The starting design is a nanobody that lays all three CDR loops against an IstB-like ATP-binding protein from Actinomycetes.

Target: MPNGKTFGSWKSELSSIPQATQNALGTLEWVSRRENCVISGPSGTGKRHFIEALCHQAIDADLRVSWFTLETLAATFGRAHVDGSVAWTIAKICRSDIIVVDDIGLLPVGHETAEAFYRLVDAAYERRSLAVTSNIHPSGFDTIMPKTMATATVDRLMRHAHMVETSG

Starting binder: QVQLVETGGGLVQAGGSLRLSCAASGNIFFINSMGWFRQAPGKQRELVAAIAIIGKTKYADSVKGRFTISRDNTKGSVYLQMNSLKPEDTAVYYCAAGPYGLRRRNFEYWGRGTQVTVSS

Here is the predicted structure of the unmutated complex.
């Protein structure tokens, strides 16, 4: 039984995302413009499926896609910090056309994880597109990371963003 | 960095099957794409199959319908099920991985290879 997470398996009429928004994001023109896509809402409301579907289209269009959860991003930067390669690691991630950071807001994060996310968001700002899924609205990021970092991160992430909220 | 170790190669009769496995170790969280390439004597290395972390696949035309690629994202492992093998499939098979997408240019890490020999 196929269980791919493509637009072919996506049930647009059952989604809380407006059809016009689905169509506009599906064109990937936001990627050409170096804009971000931020999808927030409760678990199980189709956030990951929609972002995966966008990424399938991006790969079909020969775009570079990097995919992280907040935990795997932090692990990547933790190793880079130990071996002195943080700047190189950021530059390499930013060779992507779309950088996905999935699963924000499940748990509070430590200072190192918050810093990794901030540094990525800052490095990608106006240069590459981020696609972010979150269980909480970005205005609530200060509940899961230090307030100063949350404020700086949200300011950059949301400046050129398509904000999408999902519901049950 | 990332080390890739292939297993499962060997000698098999035409029409037979083999399953290749590849395990990644090291900084596996930066890997988006994994795949299999092969090189026969006197030929260029060519893509066999690739798979992205989100499950999107790409196959060489010569293996479509006969080979199936799959991966285990938690283990950082990729597999190639090779059915209906032909003598033309004889080659060294290389596991490859990279951070971005499914084009050859995006594969940055390479295993040492495992020999597959298909006898007629």
């Amino acid at each position: 039984m196929p269980n791919g997470k493509t637009f072919g398996s996506w049930k647009s009429e059952l989604s809380s995302i407006p059809q016009a928004t689905q169509n506009a994001l599906g064109t990937l023109e936001w990627v050409s413009r170096r804009e971000n896509c931020v999808i927030s809402g409760p678990s199980g409301t189709g956030k990951r499926h929609f972002i995966e579907a966008l990424c399938h289209q991006a790969i079909d269009a020969d775009l570079r896609v990097s995919w992280f959860t907040l935990e795997t991003l932090a692990a990547t930067f933790g190793r880079a910090h130990v071996d002195g390669s943080v700047a190189w690691t950021i530059a390499k991630i930013c060779r992507s056309d779309i950088i996905v950071v999935d699963d924000i807001g499940l748990l509070p994060v430590g200072h190192e994880t918050a810093e990794a996310f901030y540094r990525l968001v800052d490095a990608a700002y106006e240069r590459r597109s981020l696609a972010v899924t979150s269980n909480i609205h970005p205005s609530g990021f200060d509940t899961i990371m230090p307030k100063t970092m949350a404020t700086a991160t949200v300011d950059r992430l949301m400046r050129h963003a398509h904000m999408v909220e999902t519901s049950g | 960095q990332v080390q890739l170790v292939e297993t499962g190669g060997g000698l098999v009769q035409a029409g037979g099957s083999l399953r290749l496995s590849c395990a990644a170790s090291g900084n596996i969280f930066f890997i988006n794409s994994m795949g299999w390439f092969r090189q026969a004597p006197g030929k260029q290395r060519e893509l066999v199959a690739a798979i992205a972390i989100i499950g999107k696949t790409k196959y060489a035309d010569s293996v479509k319908g006969r080979f199936t690629i799959s991966r285990d994202n938690t283990k950082g492992s990729v597999y190639l099920q090779m059915n209906s093998l032909k003598p033309e499939d004889t080659a060294v098979y290389y596991c490859a991985a990279g951070p971005y997408g499914l084009r050859r240019r995006n594969f940055e890490y390479w295993g040492r290879g495992t020999q597959v020999t298909v006898s007629s």

Every structure and binding outcome here is computed rather than measured. Numbering is sequential along each chain and follows no antibody scheme.

In CDR1, N27 meets target R79, F29 rests on target T72 and A75, and F30 lies against target K92 and I93. CDR2 covers target H56, I59 and W67, with K56 forming a salt bridge to target D60. CDR3 faces a charged patch, where Y100 lies along target R64, K92 and R95, and E108 pairs with K92. Each mutant is built on the template, the best design so far, and compared with it.

## Mutant 1: N106D

The binder with N106D should bind more avidly than the template, by prediction. In CDR3, N106 hydrogen-bonds to target R64. Aspartate keeps the shape and adds a negative charge, turning that bond into a salt bridge. A like-charge encounter between binder R105 and the same arginine also disappears. The edit joins the template.

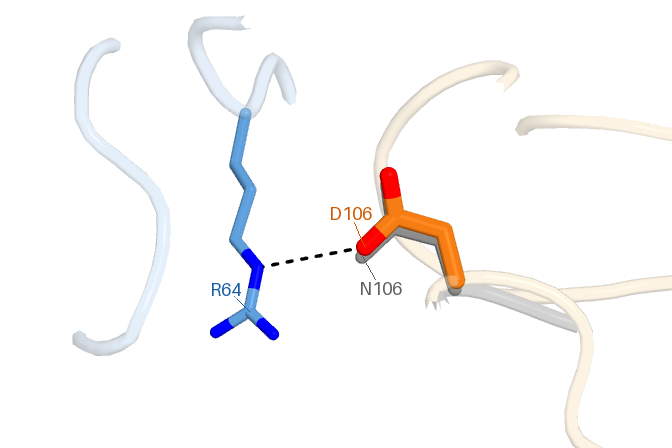
N106D beside target R64, with the old side chain gray, the new one orange and target residues blue. Throughout, dashed lines are the polar contacts of just the one model drawn; the text follows the consensus of the predictions, so the two can differ.

## Mutant 2: I54L + T57S + L102I

With I54L + T57S + L102I, predicted binding weakens sharply. In CDR2, leucine 54 keeps target H56 and W67 but exchanges C55 and I59 for E52. Position 57 has no steady contact either way, and isoleucine 102 still touches target I59. Binder R105 again approaches target R64. These conservative edits come together, so none can be singled out.

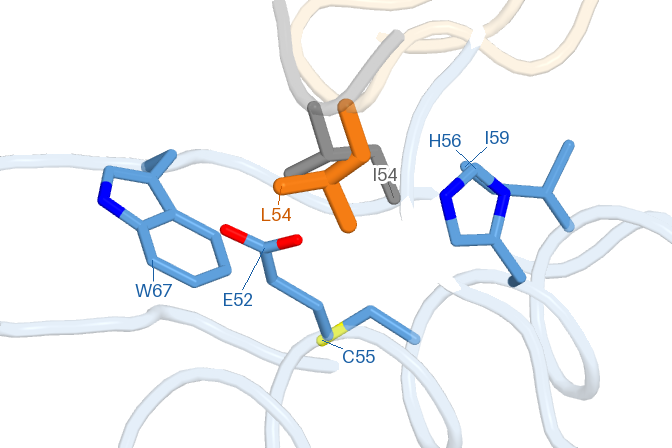
I54L with target E52, C55, H56, I59 and W67.

## Mutant 3: P99R + L102Y + R103L

The P99R + L102Y + R103L variant is predicted to bind far worse than the template. Originally these CDR3 residues meet target S66, I59 and D62, respectively. The mutant cannot be placed reliably on the target, so it offers no new contacts to interpret.

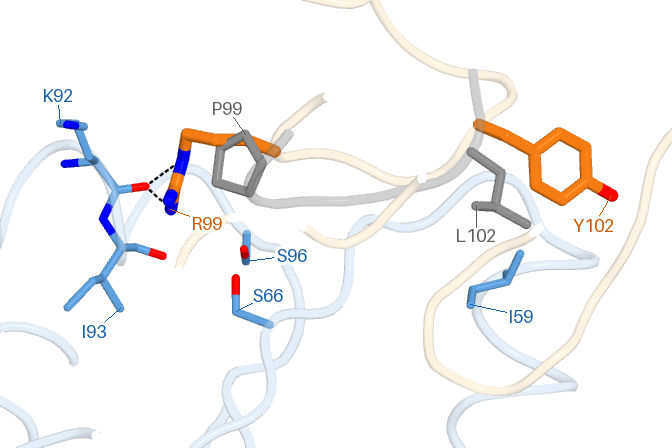
P99R and L102Y with target I59, S66, K92, I93 and S96.

## Mutant 4: A52F

Once A52F is made, the modelled interaction is strengthened. The small CDR2 alanine only grazes target I59, whereas phenylalanine packs against both I59 and V65, probably filling spare room on a hydrophobic surface. Nearby, binder N32 gains contact with target W67, while I54 leaves target C55. The template now carries N106D + A52F.

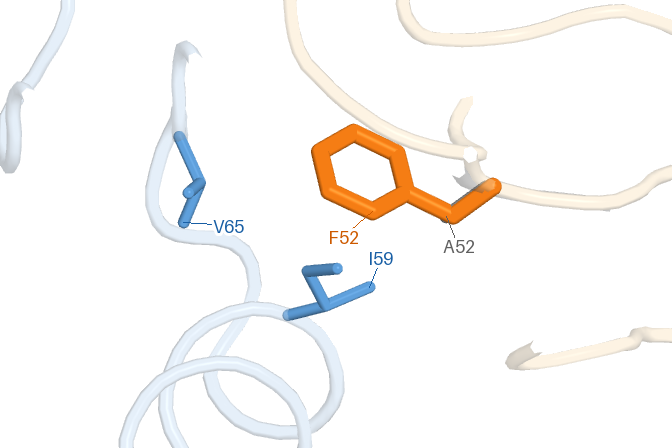
A52F with target I59 and V65.

## Mutant 5: F30L + N32Y + T57S

The predicted effect of F30L + N32Y + T57S is a large reduction in binding. The binder shifts on the target. Position 30 loses target F68, K92 and I93, and F29 loses target T72 and A75. Tyrosine 32 hydrogen-bonds to target K92, replacing the asparagine's bond to the W67 backbone. Much of CDR1's hold is gone, though the responsible edit is unclear.

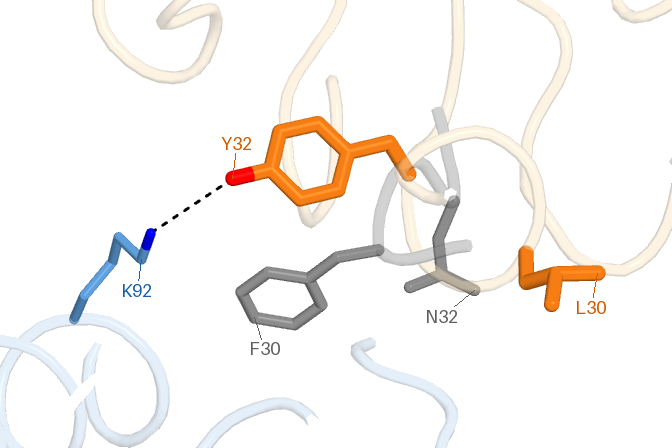
F30L and N32Y near target K92, with the old binder laid onto the new pose.

## Mutant 6: F30L

The binder with F30L alone is expected to bind about as avidly as the template. Leucine keeps target F68 and I93 and trades K92 for T76. This hydrophobic site apparently needs no aromatic ring, and F30L by itself does not explain the previous result. The template is unchanged.

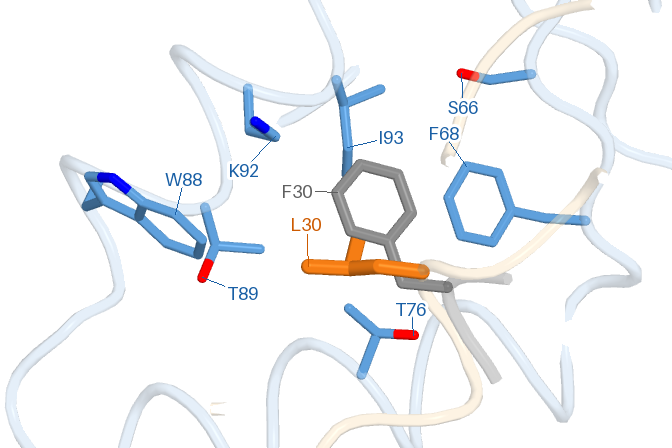
F30L with target F68, T76, K92 and I93.

## Mutant 7: N27F + I53L + P99L

With N27F + I53L + P99L, computed binding weakens greatly. Phenylalanine 27 extends from target R79 to A75 and T76, leucine 53 stays on target W67, and leucine 99 presses on target S66, K92 and I93, where proline made little contact. The added packing does not explain the loss. Removing proline may loosen CDR3, but that edit is not isolated.

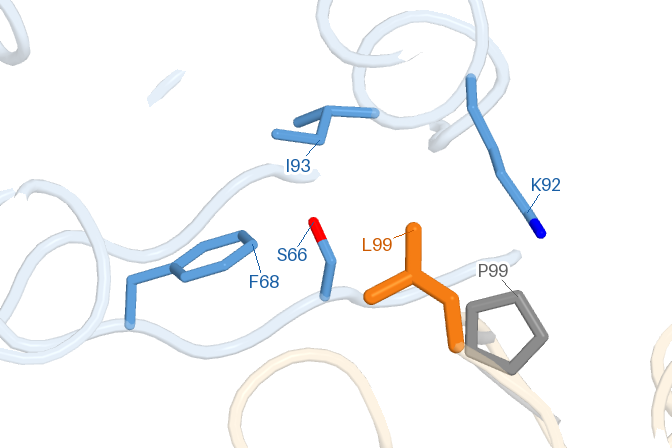
P99L with target S66, F68, K92 and I93.

## Mutant 8: R103I

According to the prediction, the R103I variant binds much like the template. Isoleucine preserves the packing on target D62 and removes a positive charge near target R64, while binder Y100 loses its backbone hydrogen bond to target V65. Arginine seems dispensable here, but the edit is not kept.

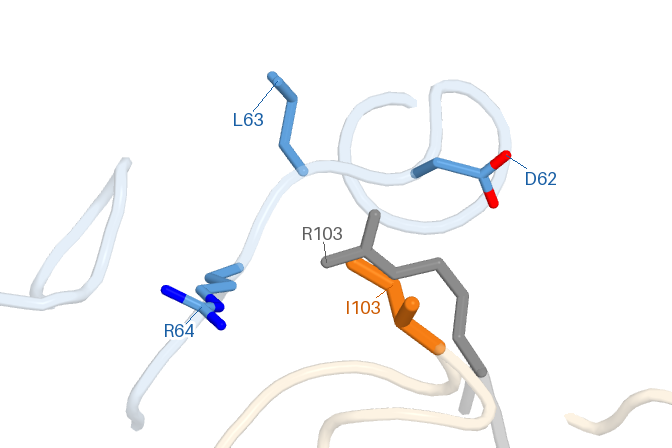
R103I with target D62, L63 and R64.

## Mutant 9: I54H + L102W + E108Q

Once I54H + L102W + E108Q is introduced, the predicted interaction is undermined. Histidine 54 hydrogen-bonds to target E52 but leaves H56, and tryptophan 102 stays on target I59. Uncharged glutamine 108 gives up the salt bridge to target K92, a plausible cost, though the other edits may contribute.

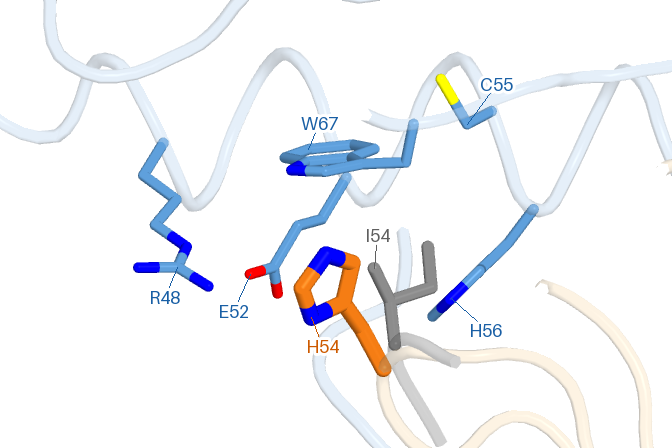
I54H with target E52, H56 and W67.

## Mutant 10: Y59L

The computed effect of Y59L on binding is neutral. Neither side chain at this CDR2 position makes steady contact with the target, which probably explains the indifference. The template keeps its tyrosine.

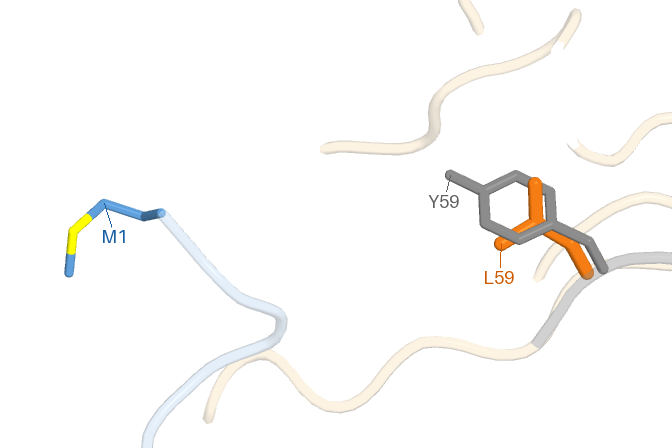
Y59L with target M1.

## Mutant 11: G55D

The binder with G55D is predicted to bind about as avidly as the template. This CDR2 glycine only brushes target N3 and H56, and aspartate remains just as peripheral, finding no salt bridge. Binder N32 loses its bond to the target W67 backbone without evident cost. The edit is not adopted.

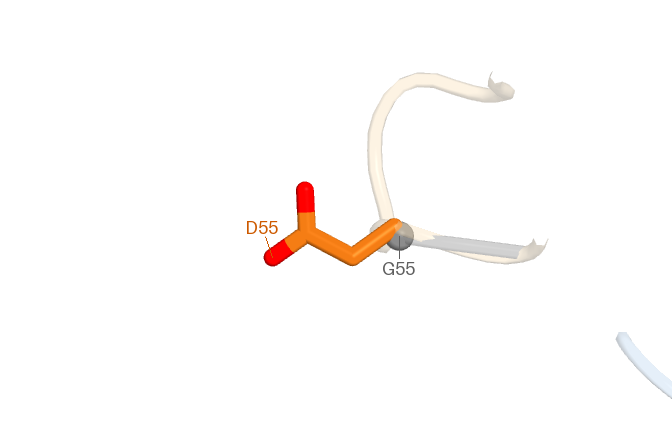
G55D, with no target residue close enough to be drawn.

## Mutant 12: N32R

With N32R, modelled binding weakens sharply. Arginine still hydrogen-bonds to the backbone of target W67 but no longer packs on S66. Elsewhere in CDR1, N27 leaves target R79, and F29 leaves target T72 and A75. F29 suffers the same loss in the mutant containing N32Y, suggesting that a large residue at 32 displaces the loop.

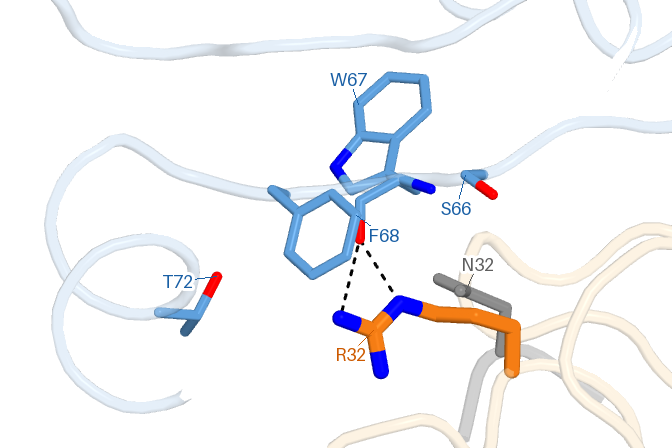
N32R with target S66, W67, F68 and T72.

## Mutant 13: E108K

The E108K variant is predicted to bind far worse than the template. The CDR3 glutamate pairs with target K92, whereas lysine brings a like charge and finds no steady partner. This single edit supports the inference that the salt bridge matters, as E108Q hinted.

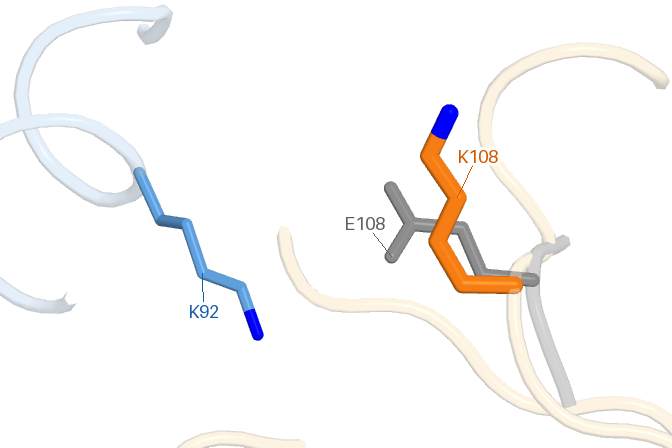
E108K with target K92.

## Mutant 14: G26P

Once G26P is made, the computed interaction is weakened. The CDR1 glycine lightly touches target R79, and proline loses even that. Binder N27 also leaves R79, and Y100 loses its hydrogen bond to the target K92 backbone. Proline's ring may forbid a backbone shape that glycine allows.

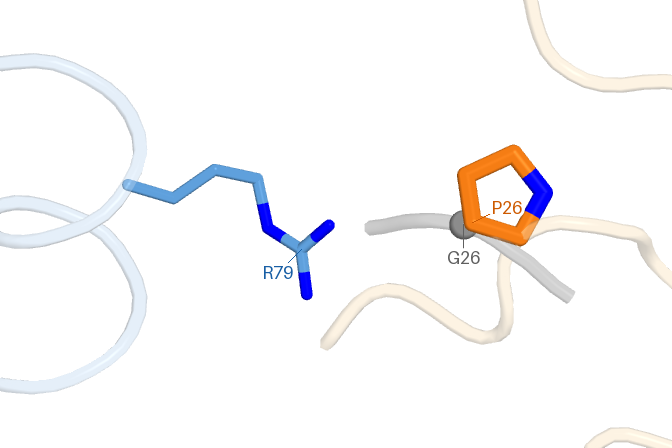
G26P with target R79.

## Mutant 15: N27Y

The predicted effect of N27Y is a reduction in binding. Tyrosine keeps the asparagine's contact with target R79 and adds T76, so the local contacts do not explain the outcome. With N27F also appearing in a weaker predicted binder, an aromatic ring may fit poorly at this edge of CDR1.

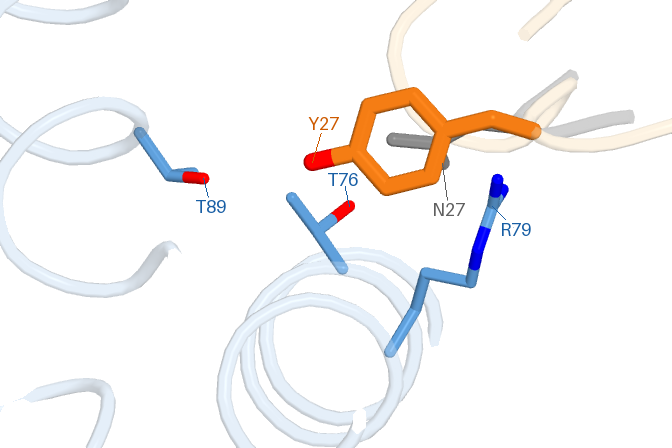
N27Y with target T76, R79 and T89.

## Mutant 16: F52Y + K56P + Y100D

The binder with F52Y + K56P + Y100D is expected to bind far less avidly than the template. Tyrosine 52 keeps its packing and adds a hydrogen bond to the target V65 backbone. Proline 56 forfeits the salt bridge to target D60. Aspartate 100 pairs with target R64 but abandons K92 and R95. The new polar bonds apparently cannot offset the combined losses.

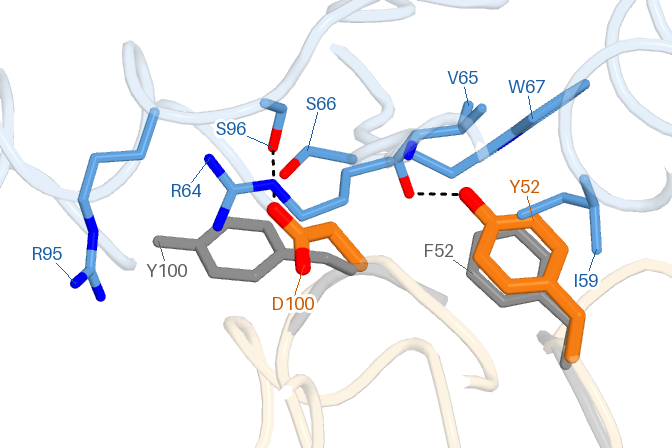
Y100D and F52Y with target I59, R64, V65, R95 and S96.

## Mutant 17: Y100D + L102I + R103S

With Y100D + L102I + R103S, predicted binding drops steeply. Aspartate 100 again loses target K92 and R95, this time with no salt bridge to R64. Isoleucine 102 stays on target I59, and serine 103 hydrogen-bonds to target D62. Losing the tyrosine's broad packing is a likely cause, although Y100D is never tested alone.

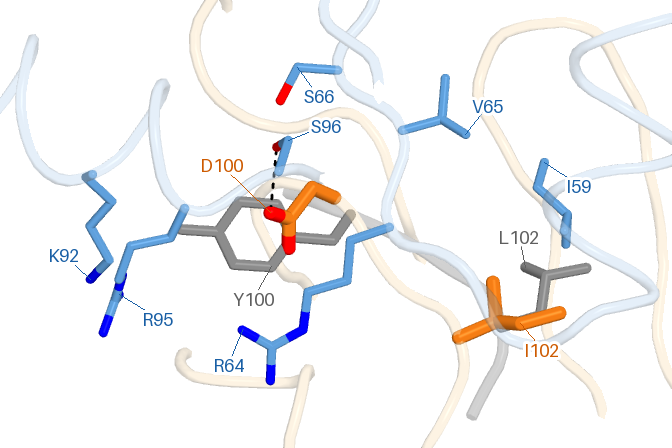
Y100D and L102I with target I59, R64, K92, R95 and S96.

## Mutant 18: F30L + L102F + R103S

According to the prediction, the F30L + L102F + R103S variant binds better than the template. Leucine 30 retains target F68, K92 and I93 and adds T76, W88 and T89. Phenylalanine 102 rests on target I59, while serine 103 scarcely reaches target D62 and removes a positive charge near R64. Binder D106 now packs against that arginine too. F30L alone is neutral and the other edits are not isolated, so the credit belongs to the set, which is kept.

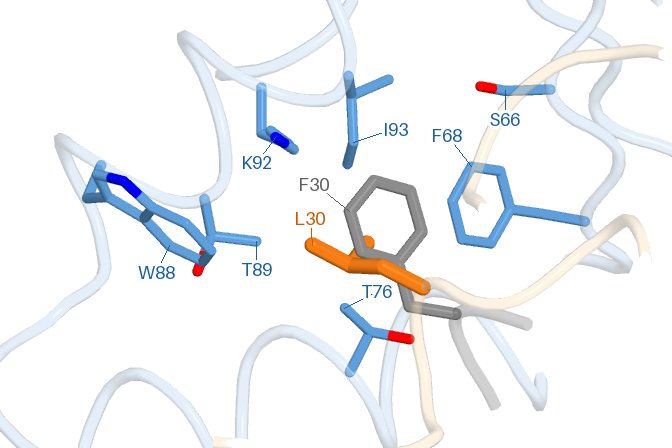
F30L with target F68, T76, W88, T89, K92 and I93.

## What this target wants

The best design carries F30L + A52F + L102F + R103S + N106D. Its modelled interface is confident, and it is predicted to bind far better than the start.

Final binder: QVQLVETGGGLVQAGGSLRLSCAASGNIFLINSMGWFRQAPGKQRELVAAIFIIGKTKYADSVKGRFTISRDNTKGSVYLQMNSLKPEDTAVYYCAAGPYGFSRRDFEYWGRGTQVTVSS

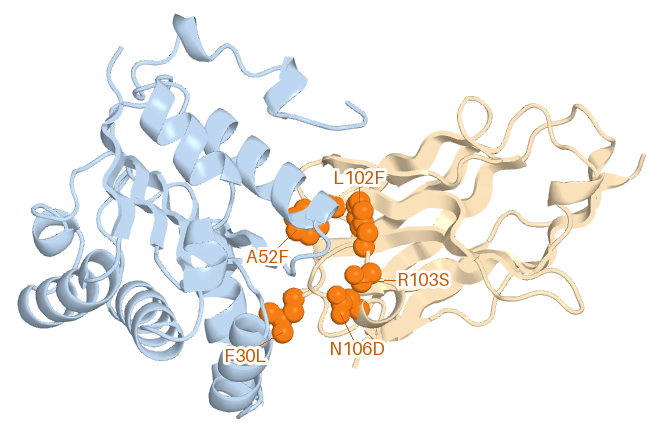
The final complex, with the target pale blue, the binder pale orange and side chains that differ from the start as orange spheres.

The predictions favor acidic binder residues at 106 and 108, facing target R64 and K92, and phenylalanine at 52, covering target I59 and V65. Single edits support all three. Binder position 30 accepts leucine or phenylalanine against target F68 and I93, and position 103 needs no positive charge.

With less direct evidence, they favor keeping binder Y100 along target R64 and R95, K56 opposite target D60, and hydrophobic side chains at 29 against target A75, at 53 and 54 against target W67, and at 102 against target I59.

They disfavor a positive charge at binder position 108, bulky residues at 27 or 32, proline at 26 and probably aspartate at 100. Added contacts seem to help only when the surrounding loops keep their hold.